# Substitutions in a minibinder against a Micrococcales DUF1877 family protein

Target, the DUF1877 family protein (possibly one domain of it): MGIRYYAYPLAPEFVERAMDDPRPFLSDDPLADAWGLGRPQRADMLYLDKCWSLLQRLTHPPGGRPRPAHALVAGQVTHVGGGWIPWIDVLTPPDVDDVARDLALLDRSHVEARFAPVGGGFDEGRDEREYVAQYLGKAQEFSAQMQRRGWGLVYLIG

Starting minibinder, 88 residues: SKNKEILEKLKEEYKRVRSKGSSEEEKINFFKRALEFLIFLLKDPENVTEEIKSRVAVYQQVKSRAGRKKVIIKKGKEIIELMEEILE

The site included a target stretch of strands and loops from Thr78 to Val90, and a mostly helical patch from Met19 to Arg23. At the start, binder helix 2 lay against target Thr78 to Gly81, helix 3 spanned both parts of the site, and helix 4 reached target Met19. Below, residues belong to the binder unless marked as the target's.

All structures and changes in binding were predicted, not measured. Each mutant was made from and compared with the working design, the best at that point.

## Tryptophan in place of Lys53

With tryptophan in place of Lys53, predicted affinity sank far below that of the starting design. The lysine, in helix 3, had rested against target Ile85, whereas the mutant could not be placed reliably on the target. The rigid indole ring may have been too bulky there.

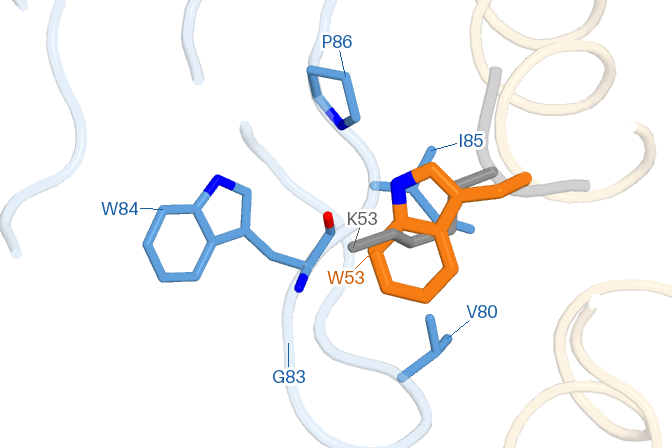
Tryptophan (orange) in place of Lys53 (gray), with target residues including Val80, Trp84 and Ile85 (blue). Dashes in these pictures mark polar contacts in a single prediction; the discussion ignores those that don't recur across predictions.

## Glutamine in place of Lys43, serine in place of Ala66

Glutamine in place of Lys43 and serine in place of Ala66 brought a predicted gain in complex formation, and both were kept. In helix 2, glutamine hydrogen-bonded to the backbone of target His79, as lysine had. Loop position 66 made no lasting target contact before or after, so the contacts left the gain unexplained.

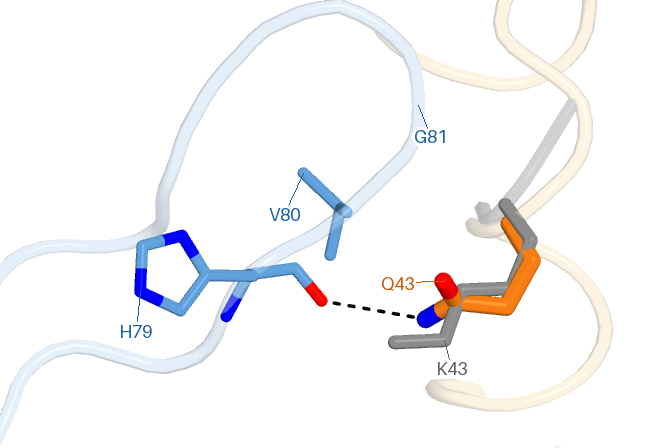
Glutamine in place of Lys43, with target His79, Val80 and Gly81.

## Alanine in place of Leu7, leucine in place of Lys53 and Ile72

Alanine in place of Leu7, with leucine in place of both Lys53 and Ile72, was predicted to strengthen binding, and all three entered the working design. Leu53 touched target Trp84 as well as Ile85, while positions 7 and 72 had no steady partners on the target. Ile39 shifted from target Thr78 to Ile85, Gln43 lost its hydrogen bond, and Val48 eased off target Val80. A medium-sized, uncharged side chain plausibly suited the hydrophobic surface at position 53, but that substitution was not tested alone.

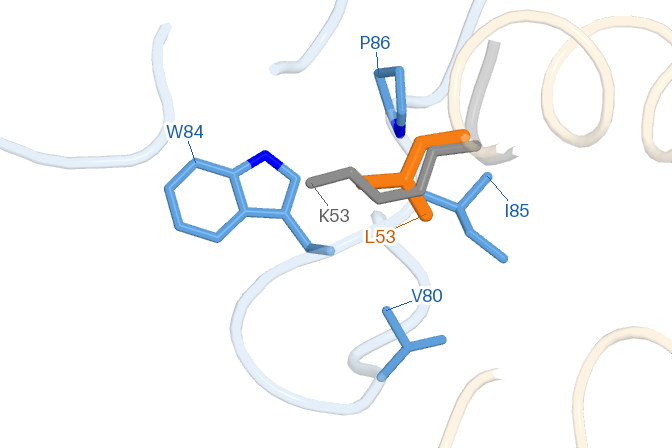
Leucine in place of Lys53, with target Val80, Trp84, Ile85 and Pro86.

## Lysine in place of Arg68

With lysine in place of Arg68, the modelled hold on the target was about the same, and arginine stayed. In this working design, neither side chain engaged the target steadily from helix 4, so exchanging one positive residue for another probably had little to disturb.

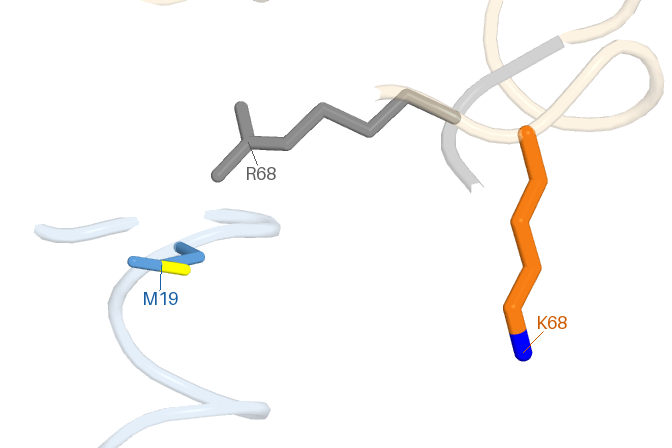
Lysine in place of Arg68, with target Met19.

## Tyrosine in place of Val48

In the mutant with tyrosine in place of Val48, predicted binding was essentially unchanged, and valine was retained. This loop valine had only grazed target Val80 and Gly81. Tyrosine lay against both and hydrogen-bonded to the target backbone at Gly81 and Gly83, and Gln43 gained contacts too. However, Leu53 came away from target Trp84 and Ile85, which may have cancelled the benefit.

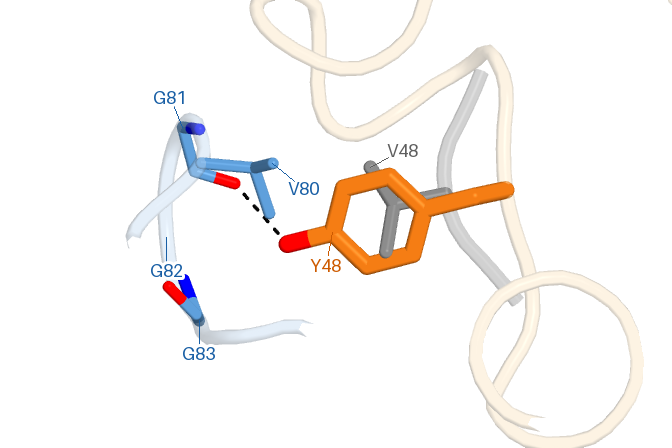
Tyrosine in place of Val48, with target Val80 and Gly81 to Gly83.

## Alanine in place of Leu42

In the model, alanine in place of Leu42 left the binder much worse at binding. From helix 2, leucine had covered target Val80 and formed a backbone-to-backbone hydrogen bond with target Gly81. Alanine scarcely reached either. Gln43 took over those contacts, but Leu53 lost target Trp84 and Ile85. A methyl group was probably too short to seat this edge of the interface.

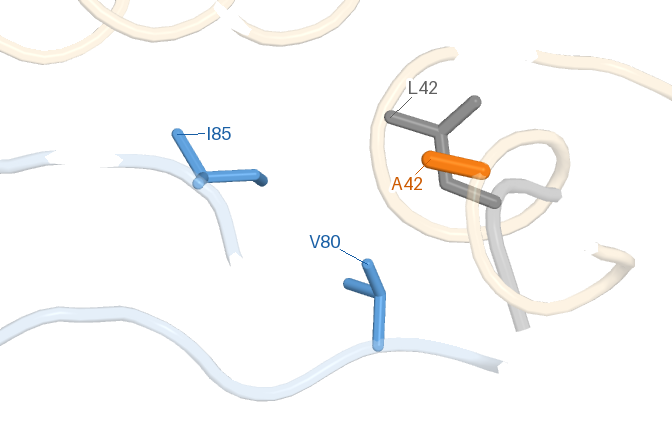
Alanine in place of Leu42, with target Val80 and Ile85.

## Methionine in place of Leu42, asparagine in place of Gln43 and Glu51

With methionine in place of Leu42 and asparagine in place of both Gln43 and Glu51, predicted affinity fell below the working design's. Methionine preserved leucine's contacts and added target Ile85, position 43 remained marginal, and position 51 lost a faint contact with target Arg23. Added hydrophobic contact did not ensure a gain, and no single substitution could be blamed.

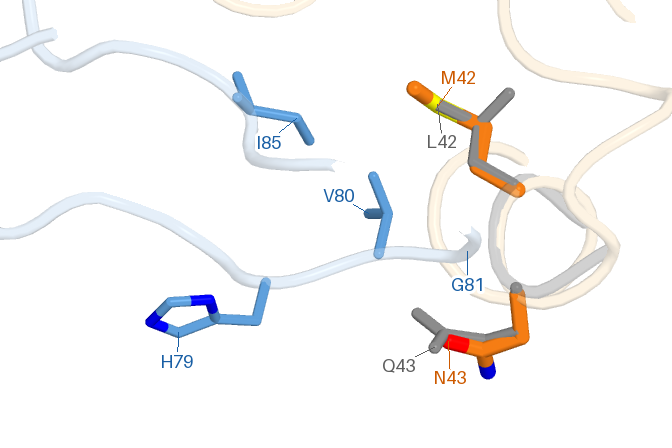
Methionine in place of Leu42 and asparagine in place of Gln43, with target His79, Val80, Gly81 and Ile85.

## Leucine in place of Glu51

Leucine in place of Glu51 caused a large predicted loss in complex formation. The glutamate, in helix 3, had only brushed target Arg23, yet the mutant had no dependable bound arrangement. Attraction between the opposite charges may have mattered, though so light a contact did not explain the size of the loss.

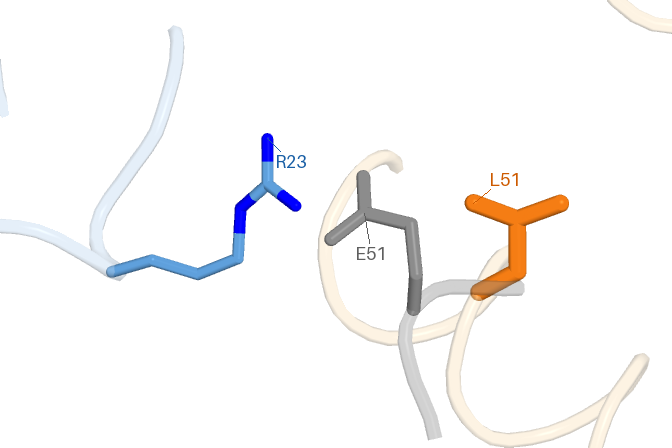
Leucine in place of Glu51, overlaid on the earlier design's pose, with target Arg23.

## Glutamine in place of Leu42, asparagine in place of Gln43, tryptophan in place of Ala57

Glutamine in place of Leu42, asparagine in place of Gln43 and tryptophan in place of Ala57 were together predicted to weaken binding greatly. No trustworthy complex emerged. Ala57 had sat against target Pro86 and Ile88, where tryptophan may not have fitted, and polar glutamine may have been a poor partner for target Val80. These effects could not be separated.

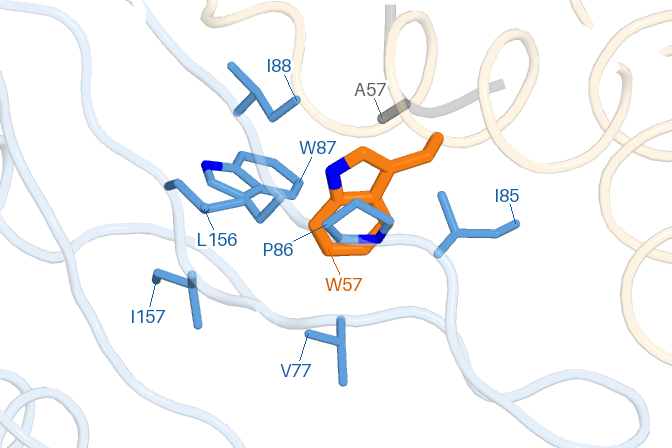
Tryptophan in place of Ala57, overlaid on the earlier design's pose, with target residues including Ile85, Pro86, Trp87 and Ile88.

## Alanine in place of Val56

With alanine in place of Val56, the modelled hold tightened, and this mutant became the working design. Alanine still met target Ile85 from helix 3, and Gln60 now did too. Ile39 returned from target Ile85 to Thr78, Gln43 regained its bond to the target His79 backbone, and Val58 left target Asp21. The smaller side chain probably let the helix settle more closely.

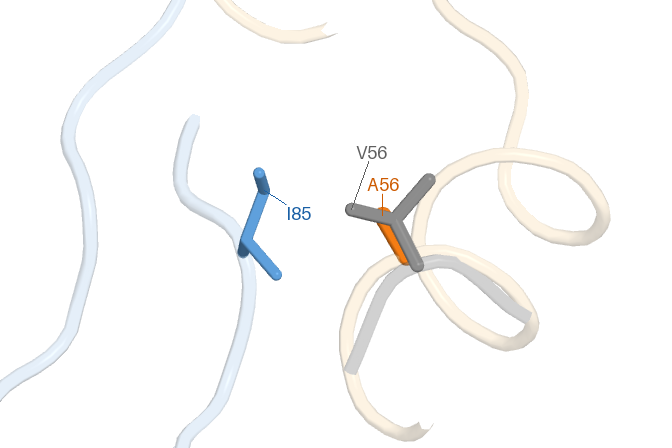
Alanine in place of Val56, with target Ile85.

## Alanine in place of Arg68

In the mutant with alanine in place of Arg68, the predicted hold was weaker. By now the arginine lay against target Met19 and Val90 and formed a salt bridge with target Asp89. Alanine, short and uncharged, did neither. New contacts from Arg65 to target Met19 and from Lys74 to target Asp20 apparently did not compensate.

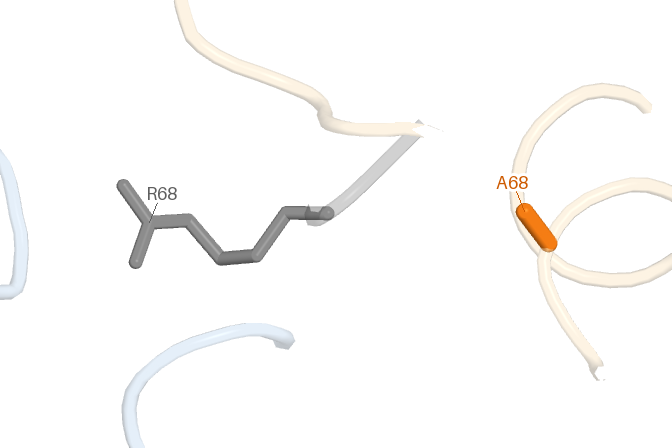
Alanine in place of Arg68, with the old binder overlaid on the new pose and no target residue near enough to draw.

## Serine in place of Arg18, lysine in place of Arg68, alanine in place of Val71

In the model, serine in place of Arg18, lysine in place of Arg68 and alanine in place of Val71 made for poorer binding. Position 18, in helix 1, had no stable target contact either way. Lysine lost arginine's contacts with target Met19, Asp89 and Val90, and alanine lost valine's with target Asp20. The helix 4 substitutions were therefore the likelier causes.

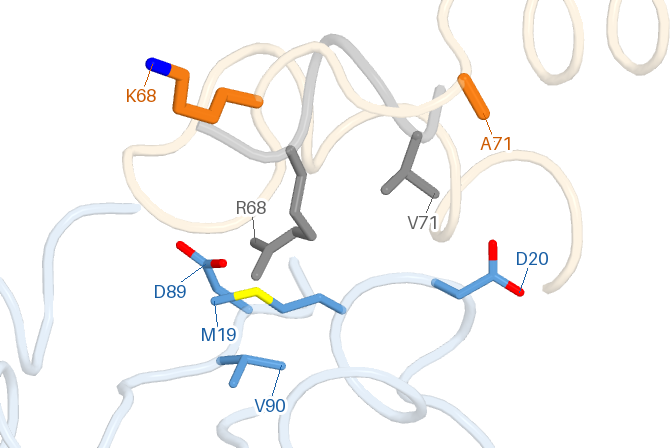
Lysine in place of Arg68 and alanine in place of Val71, with target Met19, Asp20, Asp89 and Val90.

## Lysine in place of Arg68, with Ala56 present

With only lysine in place of Arg68, predicted affinity dropped below the working design's. Lysine kept the charge but none of the steady contacts, suggesting that arginine's reach and broad guanidinium group mattered. Gln61 also moved from target Pro22 to Asp89, and Lys63 left target Trp87. The same substitution had been neutral earlier, probably because arginine was not then engaged.

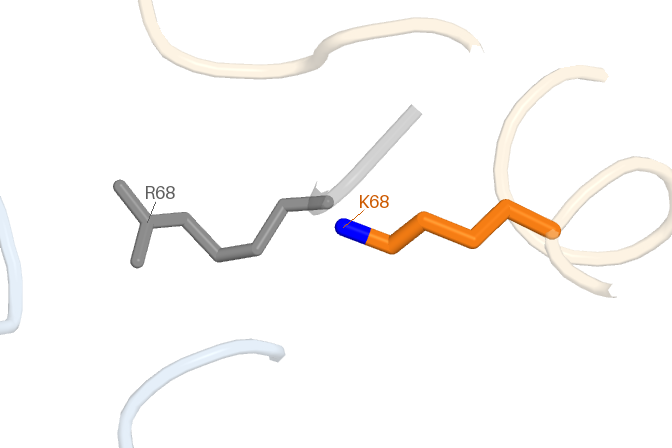
Lysine in place of Arg68, with the old binder overlaid on the new pose and no target residue near enough to draw.

## Tryptophan in place of Arg65

Tryptophan in place of Arg65 gave a computed loss in complex formation. The loop arginine had skimmed target Ala71, and tryptophan merely skimmed target Met19. Although Lys74 paired with target Asp20, Arg68 lost target Asp89 and Val90, and Lys63 lost target Trp87. The cost seemed to come through these neighbours.

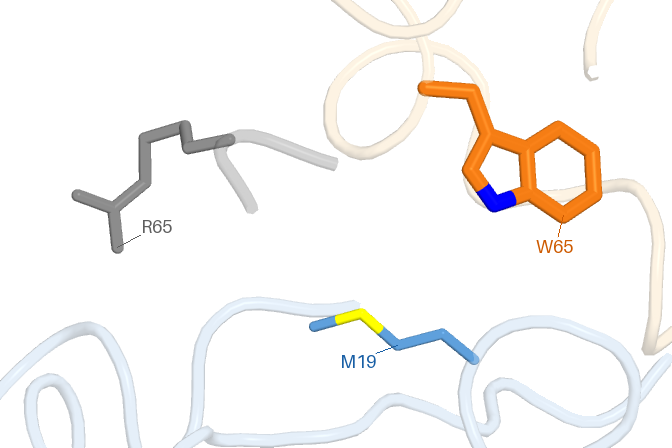
Tryptophan in place of Arg65, with target Met19 and the old binder overlaid on the new pose.

## Aspartate in place of Pro45, arginine in place of Lys63, glutamate in place of Arg68

Aspartate in place of Pro45, arginine in place of Lys63 and glutamate in place of Arg68 were predicted to weaken binding sharply. Position 45 loosened from target Gly81, position 63 left target Trp87, and position 68 disengaged. Ile39, Gln43 and Leu53 also lost contacts. Target Asp89 may have repelled the glutamate, but each substitution's share was unknown.

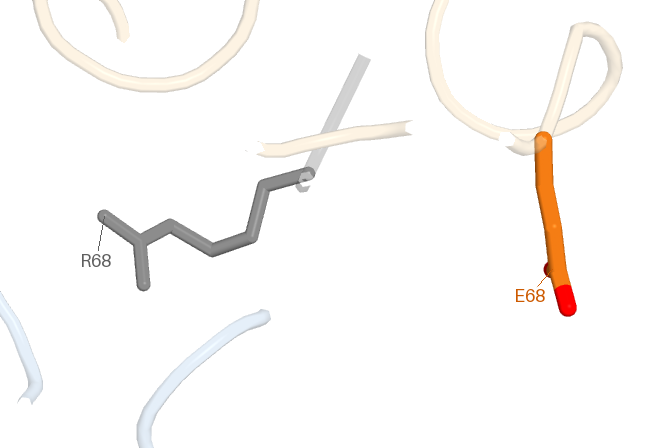
Glutamate in place of Arg68, with the old binder overlaid on the new pose and no target residue near enough to draw.

## Isoleucine in place of Ala56

With isoleucine in place of Ala56, the modelled hold loosened greatly. Isoleucine still touched target Ile85, but the shifts seen with alanine were reversed: Gln60 left target Ile85, Ile39 moved back onto it, and Gln43 lost its hydrogen bond. Alanine had now outperformed both valine and isoleucine, suggesting that branched bulk here propped the helix away from the target.

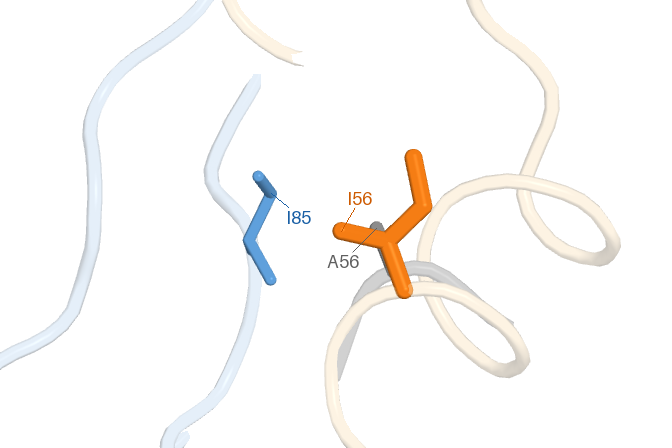
Isoleucine in place of Ala56, with target Ile85.

## The final design and what the predictions favored

The best design overall: SKNKEIAEKLKEEYKRVRSKGSSEEEKINFFKRALEFLIFLLQDPENVTEEILSRAAVYQQVKSRSGRKKVLIKKGKEIIELMEEILE

It carried Ala7, Gln43, Leu53, Ala56, Ser66 and Leu72. Its predicted binding was far better than the starting design's, and its interface was modelled with confidence.

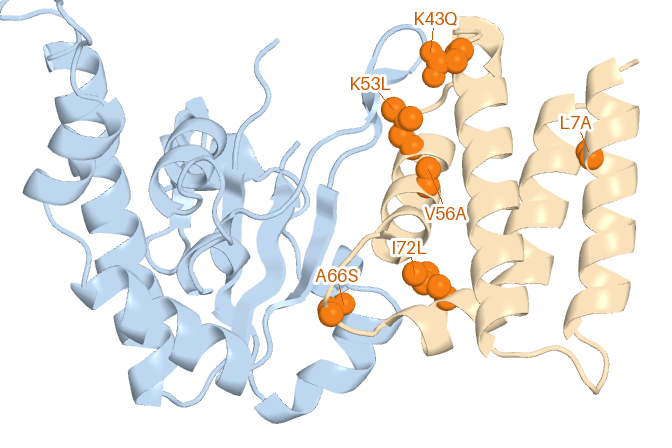
The final complex, with the target pale blue, the binder pale orange and side chains that differ from the start as orange spheres.

The predictions favored hydrophobic side chains of well-matched size: leucine at 42 against target Val80, and alanine at 56 against target Ile85. Leucine at 53, beside target Trp84 and Ile85, and alanine at 57, beside target Pro86 and Ile88, fitted this picture on less direct evidence. Arginine was preferred at 68, where it reached target Met19, Asp89 and Val90.

Polar contacts completed the modelled interface. Gln43 bonded to the target His79 backbone, Gln60 to target Thr78 and the backbone of Ile85 and Pro86, Ser54 to target Arg23, and Ser64 to target Asp89, while Lys75 paired with target Asp20. Of these positions, only 43 was varied.

The predictions argued against tryptophan at 53 or 65, branched bulk at 56, alanine at 42, leucine in place of Glu51, and replacing an engaged Arg68. They favored keeping the whole interface seated over adding contacts at one spot.